A nanobody against a DUF1311 domain-containing protein

The binder covers a mostly helical surface of a DUF1311 domain-containing protein from Marimonas. Two helical stretches supply most of this surface, with another helix at its edge and a loop at the end of the chain. Nonpolar side chains lie among acidic and basic ones.

Target sequence: MTVKRVLTATVFCLGQATVPVLAGVDLTAAETCMAQQIASGQNPALCLDTAHADCLLSPADAPAVATLCFTEARKAWDAGIAAEMARIRDNAPEKIAAIAAIEVKYDLLTGLTQCDRMEELAKVASEEPADSIQRQKARCTASSAGLAYLRLRYRGSDIE

Starting nanobody: DVQLQASGGGSVQAGGSLRLSCVASQNINNFLSMGWYRQVPGSQRERVALIKYGRTKIAGSVEGRFTISRDNAKNSIYLQMNNLKPEDSAVYYCRAFGSNTYWGQGTQVTVSS

Predicted starting complex, target first:
Amino acid sequence: MTVKRVLTATVFCLGQATVPVLAGVDLTAAETCMAQQIASGQNPALCLDTAHADCLLSPADAPAVATLCFTEARKAWDAGIAAEMARIRDNAPEKIAAIAAIEVKYDLLTGLTQCDRMEELAKVASEEPADSIQRQKARCTASSAGLAYLRLRYRGSDIE
Amino acid sequence: DVQLQASGGGSVQAGGSLRLSCVASQNINNFLSMGWYRQVPGSQRERVALIKYGRTKIAGSVEGRFTISRDNAKNSIYLQMNNLKPEDSAVYYCRAFGSNTYWGQGTQVTVSS
Repeated sequence: MTVKRVLTATVFCLGQATVPVLAGVDLTAAETCMAQQIASGQNPALCLDTAHADCLLSPADAPAVATLCFTEARKAWDAGIAAEMARIRDNAPEKIAAIAAIEVKYDLLTGLTQCDRMEELAKVASEEPADSIQRQKARCTASSAGLAYLRLRYRGSDIE
Repeated sequence: DVQLQASGGGSVQAGGSLRLSCVASQNINNFLSMGWYRQVPGSQRERVALIKYGRTKIAGSVEGRFTISRDNAKNSIYLQMNNLKPEDSAVYYCRAFGSNTYWGQGTQVTVSS
């Protein structure tokens, strides 16, 4: 990663004003949405489309753009999971942290398995182009990681 | 930035009651949980009660005597403390948990024999 020393790569210096979506997801806004949905008896899974709004607005005729957007969102959700697991390990008894780790692992695995099933079915049963199928899968995996993150945050709200 | 203002402490005889209030500077539905903690000088702060949507938890040492509640319209949580005992004397703090952890400044409860 020497990129830093020079090339400036780049041009990243400008656009700013809160380059808001380069990390892909505003984790604070997603958590606040979940808290409000739970408070009103609603489904917090609705918060995932809100968190992915920029990805969902990508042009339909350029699915690869949306795929990249969802891939970055997935990375942000994964980083959120890692950060919350670190917080739990630092602040809860070892057994409680182990339970949380098992729960988030299987929440994620279950969602990712369904994304694989949906991809296989689309390849066999639909006429969708391959890049559209990949977009649908990228959205599915980002949403699965997002839901796993939000559930982990809610379970962890008893700690500390 | 979030501010929590705790109030309602004071002195009371054993067997008496007090109600603590904690008012937040923003909508308490933005937090994943809220709670009451207490601390006697020289000891670690301990959780007395927790409230999050769908459930509450009360510490075993005060179960049956203390109740936590919330009022969304007033952005507040409360701790109703009944049948107070001298060992309940402490500084009581409210806490809100969400993207960050926020603490109130505390309110003193003193229970005399």

Numbering runs sequentially along each chain, without an antibody scheme. All structures and binding outcomes here are computed, not measured. Each mutant is compared with the template, the best design up to that point.

Does a mutant with R to D at position 55 (CDR2) and F to Y at position 97 (CDR3) bind less well than the template? No, it is predicted to bind better, and it becomes the template. The binder's F97 lies against target R87, R153 and S157. Y97 keeps the ring and adds a hydroxyl, hydrogen bonding to both arginines. Binder Y37 also gains a hydrogen bond to target E160. Position 55 makes no lasting contact either way, so the tyrosine is the likelier cause, though it is not tested alone.

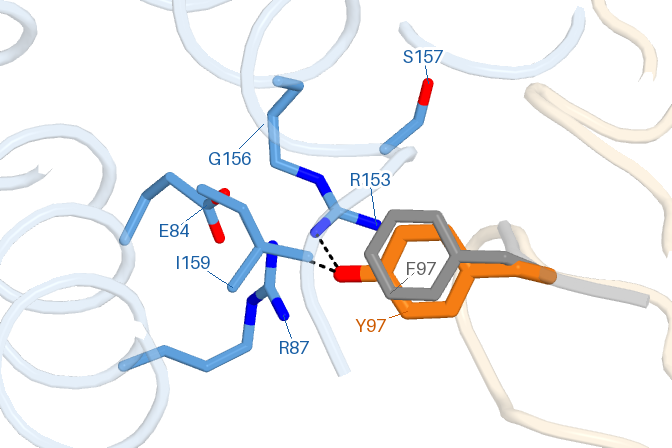
F to Y at position 97 beside target R87, R153 and S157, with the old side chain gray, the new one orange and target residues blue. These views use one predicted model apiece and draw its polar contacts as dashes; the text follows the consensus of the predictions, so the two can differ.

Suppose you need a binder at least as good as the template: does N to D at position 29 (CDR1) with S to T at position 99 (CDR3) clear that bar? No, it is predicted to fall far short, with no reliable placement on the target. In the template, N29 touches target A39, while S99 touches T28 and hydrogen bonds through its backbone to E31. Either the new charge or the branched threonine could be responsible.

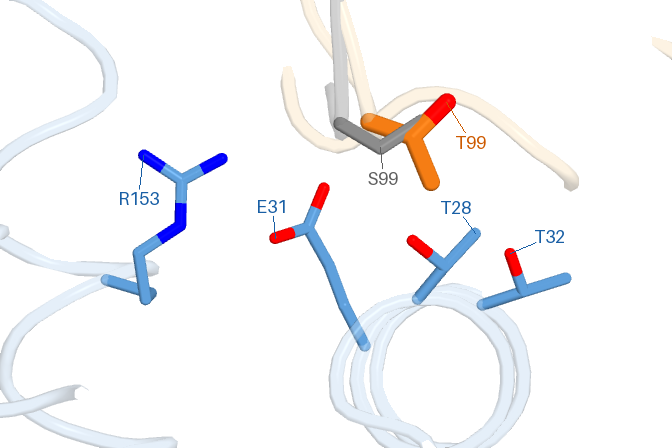
S to T at position 99, laid onto the earlier design's pose, near target T28, E31 and R153.

If you try Y to V at position 53 (CDR2), what would you anticipate? The prediction is an improvement, and V53 is carried forward. Y53 rests against target I38 and A39 and hydrogen bonds to A39 and Y154. Valine loses those bonds in this model but keeps the nonpolar contacts. A compact hydrophobic side chain probably fits this patch better than a large ring.

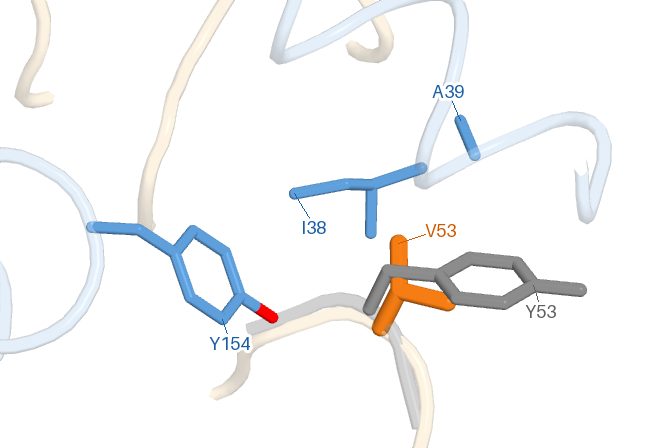
Y to V at position 53, with target I38, A39 and Y154.

What about V to G at position 53 with Y to G at position 97: good idea or bad? Bad, as predicted binding drops, and the template stays. G53 only grazes target I38 and Y154, and G97 gives up the tyrosine's hold on R87, R153 and S157. Glycine has no side chain to fill either site, and both losses may contribute.

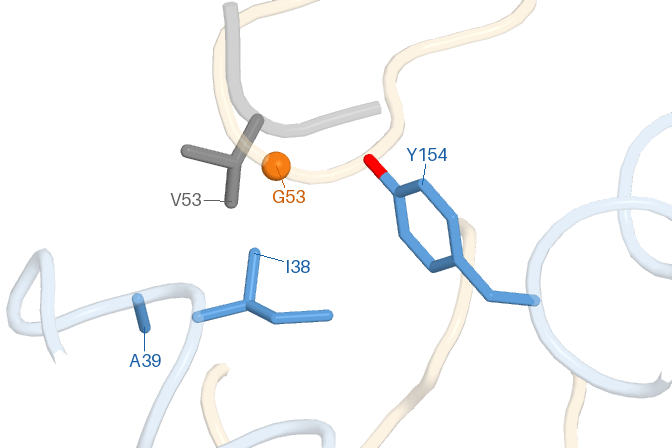
V to G at position 53, with target I38, A39 and Y154.

Does G to L at position 98 (CDR3) weaken binding? Yes, the modelled loss is large. Leucine keeps the backbone hydrogen bond to target R153 and adds contact with E31. However, binder L32 loses E31, and S99 loses both T28 and E31. A side chain here seems to displace its neighbours from the target helix.

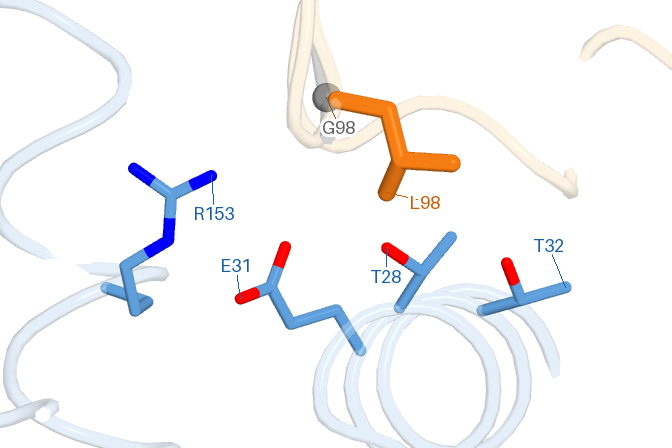
G to L at position 98, with target T28, E31 and R153.

Can a mutant with N to Q at position 29 and Y to E at position 97 match the template? No, it is predicted to be far weaker. Q29 touches target A39 just as N29 does. E97 forms a salt bridge with R153 but loses the ring contact there and the hydrogen bond to R87, while binder L32 and S99 lose contacts with E31. Opposite charge may be a poor substitute for the ring, though Q29 could share the blame.

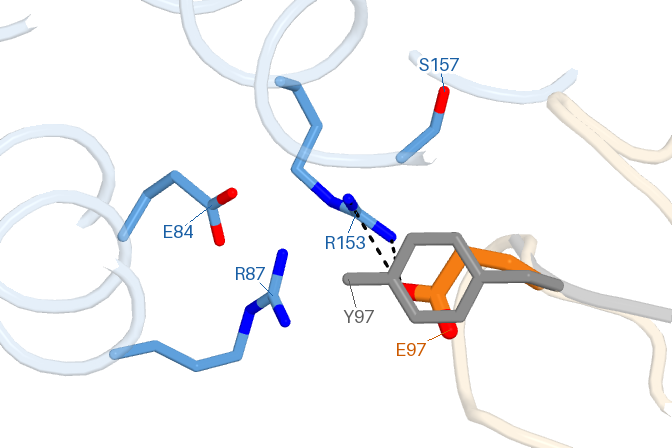
Y to E at position 97, with target E84, R87, R153 and S157.

What would you expect from L to Q at position 32 (CDR1) with G to N at position 98? A steep predicted decline, with no dependable model of the complex. The binder's L32 normally sits among target E31, R153 and S157, where it can cover the carbon portions of polar side chains. Glutamine may do that poorly, and asparagine may crowd position 98; the effects cannot be separated.

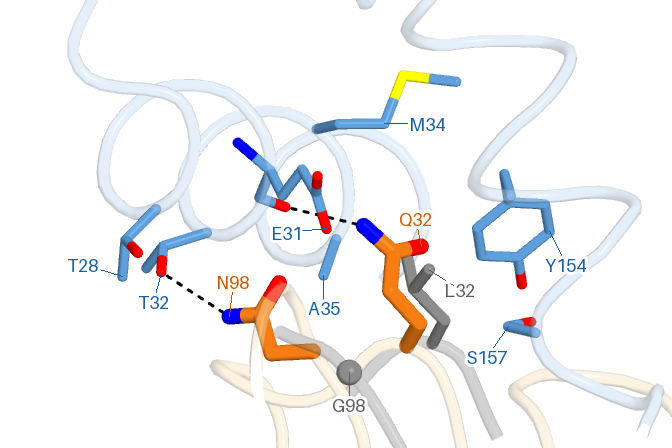
L to Q at position 32 and G to N at position 98, with target E31, A35, Y154 and S157.

Is L to W at position 32 with Y to W at position 97 a good idea? No, predicted binding falls sharply, and the binder's placement becomes uncertain. L32 and Y97 both lean on target R153 and S157, so enlarging both may overfill a shared space. Tryptophan also lacks the tyrosine's hydroxyl.

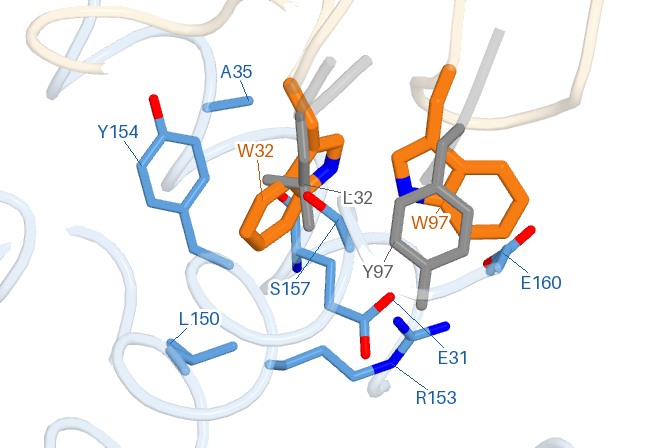
L to W at position 32 and Y to W at position 97, with target E31, R153, Y154 and S157.

Does F to K at position 31 (CDR1) with L to R at position 32 bind less well than the template? Yes, far less well by prediction, and no trustworthy complex emerges. The binder's F31 only brushes target A35, whereas L32 is well inside the interface. An arginine there could pair with target E31 but might be repelled by R153. Losing the ring at 31 may matter too.

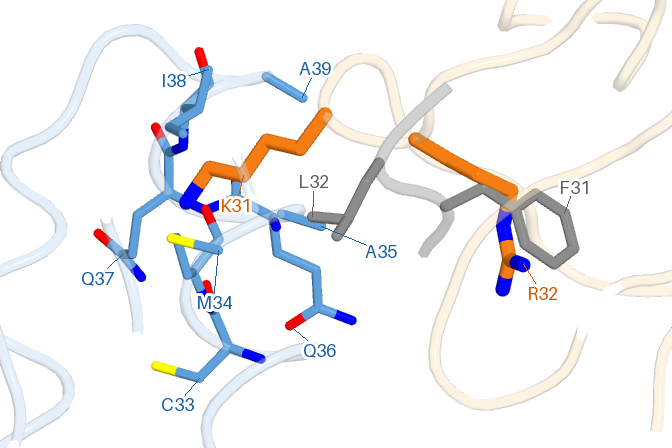
F to K at position 31 and L to R at position 32, laid onto the earlier design's pose, near target A35, Q36 and I38.

Does S to D at position 33 (CDR1) with G to P at position 98 reach the template's standard? No, its computed binding is far below it. Like serine, D33 hydrogen bonds to target S157, but it brings a negative charge close to D158. Proline, which has no backbone NH, loses the hydrogen bond to R153, and binder Y97 loses R153 too. A new salt bridge from binder R95 to target E160 evidently does not compensate.

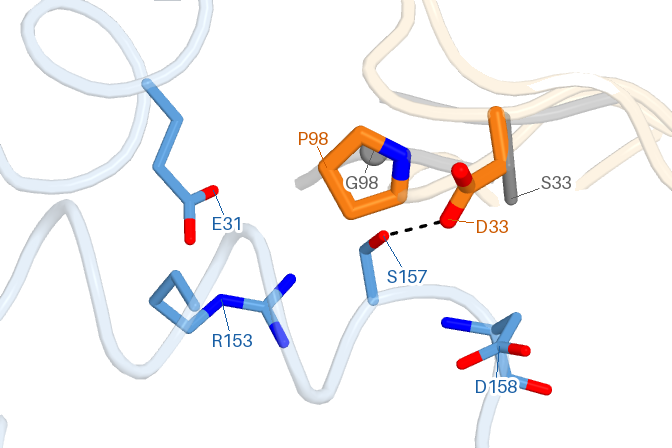
S to D at position 33 and G to P at position 98, with target E31, R153, S157 and D158.

If you make K to N at position 57 (CDR2) and R to M at position 95 (CDR3), what follows? A large predicted decline, with no convincing binding position. K57 forms a salt bridge with target D158, and R95 sits at the fringe of E160. Removing both positive charges may weaken attraction to this acidic loop, but neither mutation is isolated.

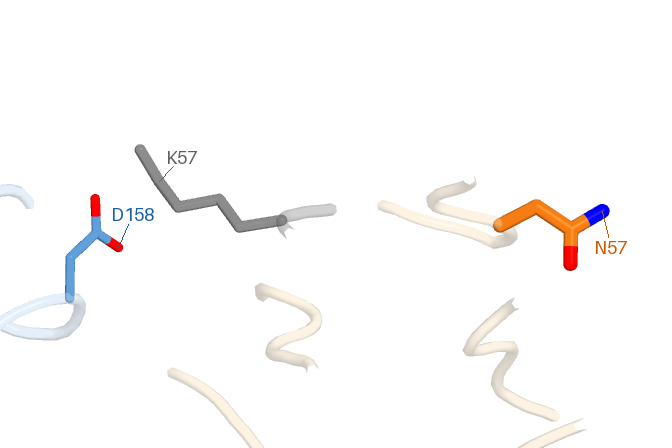
K to N at position 57, laid onto the earlier design's pose, near target D158.

And Y to S at position 97 by itself: good or bad? Bad, with a large drop in predicted binding. Serine keeps a hydroxyl but makes no sustained contact with target R87, R153 or S157. This suggests that the ring matters both for its own surface and for carrying the hydroxyl within reach of the arginines.

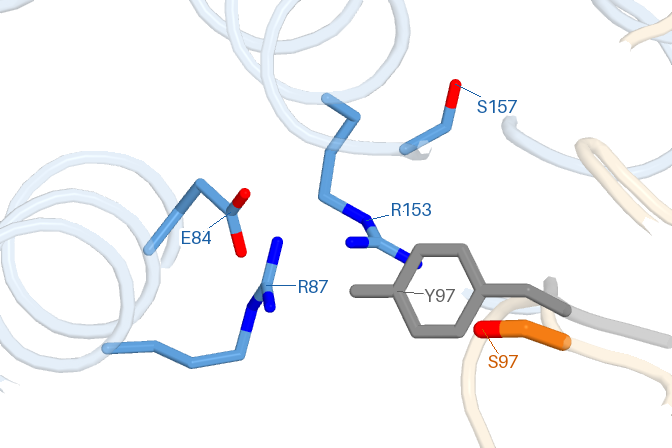
Y to S at position 97, with target E84, R87, R153 and S157.

Does K to R at position 57 with S to Q at position 99 bind less well than the template? No, it is predicted to bind better, and both mutations are kept. Q99 retains serine's contacts, reaches target L27 and adds hydrogen bonds to E31 and Y149. Binder L32 also gains contact with Y154. R57 stays positive but loses the salt bridge to D158. The longer reach of glutamine's amide is the likelier benefit, although it is not tested alone.

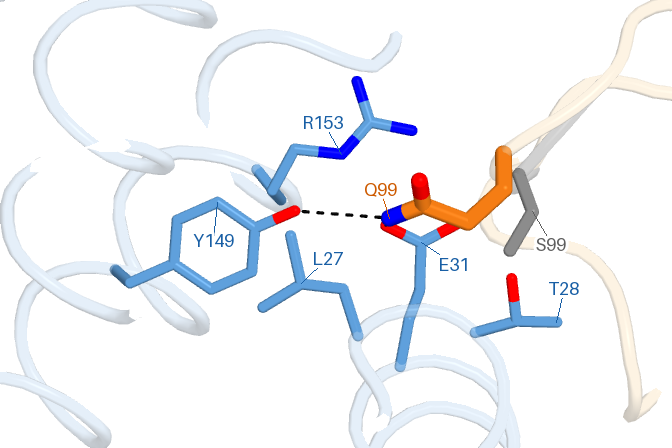
S to Q at position 99, with target L27, T28, E31 and Y149.

Is a mutant with S to I at position 33 at least as good as this template? No, it is predicted to be much worse, and the model cannot place it reliably. S33 lies against target S157 and hydrogen bonds to its backbone. Isoleucine's side chain cannot make that bond and is probably too bulky for so close an approach.

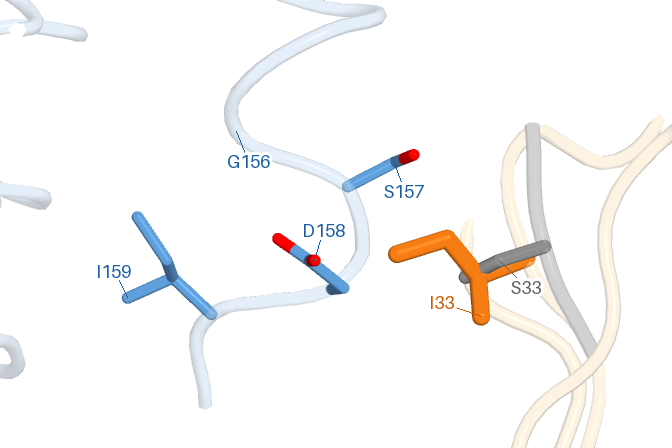
S to I at position 33, laid onto the earlier design's pose, near target G156, S157 and D158.

What would you anticipate from G to L at position 54 (CDR2)? A decline in modelled binding. Glycine only skims target I38 and A39, while leucine settles against I38 and makes a backbone hydrogen bond to Y154. Binder R57 gains a salt bridge to D158. Yet binder V53 loses A35, K52 loses its bond to R155, and S33 sits less closely on S157. The added bulk may shift the loop at its neighbours' expense.

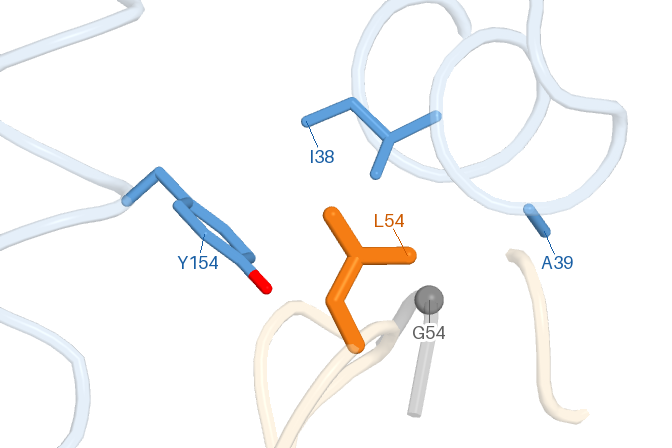
G to L at position 54, with target I38, A39 and Y154.

How about F to N at position 31, good idea or bad? Bad, as predicted binding falls a long way. Both residues only brush target A35, so direct contacts do not explain the result. Binder L32, S33 and R47 lose contacts with target Y154, S157 and E160, respectively, although K52 and R57 gain polar ones. The ring may support the shape of CDR1.

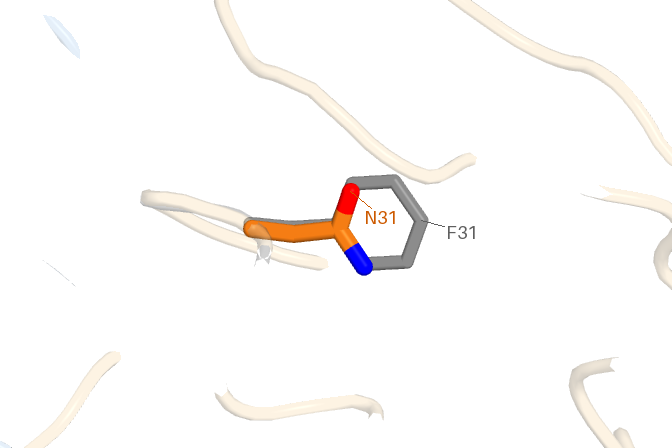
F to N at position 31, with no target residue close enough to be drawn.

Does L to I at position 50 (CDR2) bind less well than the template? No, it is predicted to bind about as well, and the template keeps L50. Both side chains rest against target D158, and binder K52 gains a salt bridge to that residue. Similar size and hydrophobicity seem sufficient here.

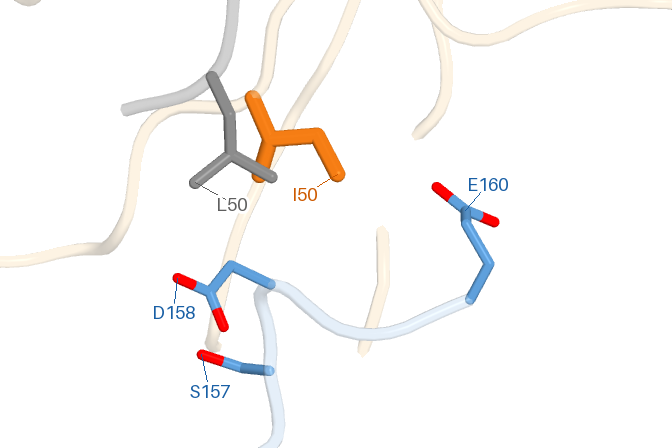
L to I at position 50, with target S157, D158 and E160.

The best design overall carries Y to V at position 53, R to D at 55, K to R at 57, F to Y at 97 and S to Q at 99. It is predicted to bind far better than the starting nanobody, and its interface is modelled with confidence.

Final sequence: DVQLQASGGGSVQAGGSLRLSCVASQNINNFLSMGWYRQVPGSQRERVALIKVGDTRIAGSVEGRFTISRDNAKNSIYLQMNNLKPEDSAVYYCRAYGQNTYWGQGTQVTVSS

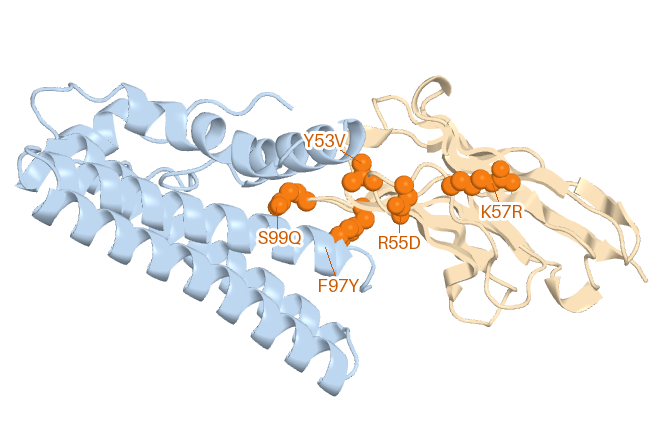
The final complex, with the target pale blue, the binder pale orange and side chains that differ from the start as orange spheres.

The predictions favor a binder that closely surrounds target R153, Y154 and S157. In CDR3, they favor tyrosine at 97 for the target's arginines, glycine at 98, and a long polar side chain such as glutamine at 99, reaching toward target E31 and Y149. In CDR1, they favor phenylalanine at 31 and a small hydrogen-bonding serine at 33. Leucine at 32 also looks worth keeping, though it is only ever changed alongside other mutations.

In CDR2, a compact hydrophobe at 53 suits target A35, I38 and A39, glycine is preferred to leucine at 54, and leucine or isoleucine serves at 50. Binder Y37, R47 and K52 meet the acidic loop around target D158 and E160, and N29 and N30 bond to Q36, though none of these is varied alone.

The predictions argue against adding bulk at 33, 54 or 98, removing the rings at 31 or 97, and, more tentatively, stripping positive charge from beside the acidic loop. A new contact seems to help only when the neighbouring residues keep theirs.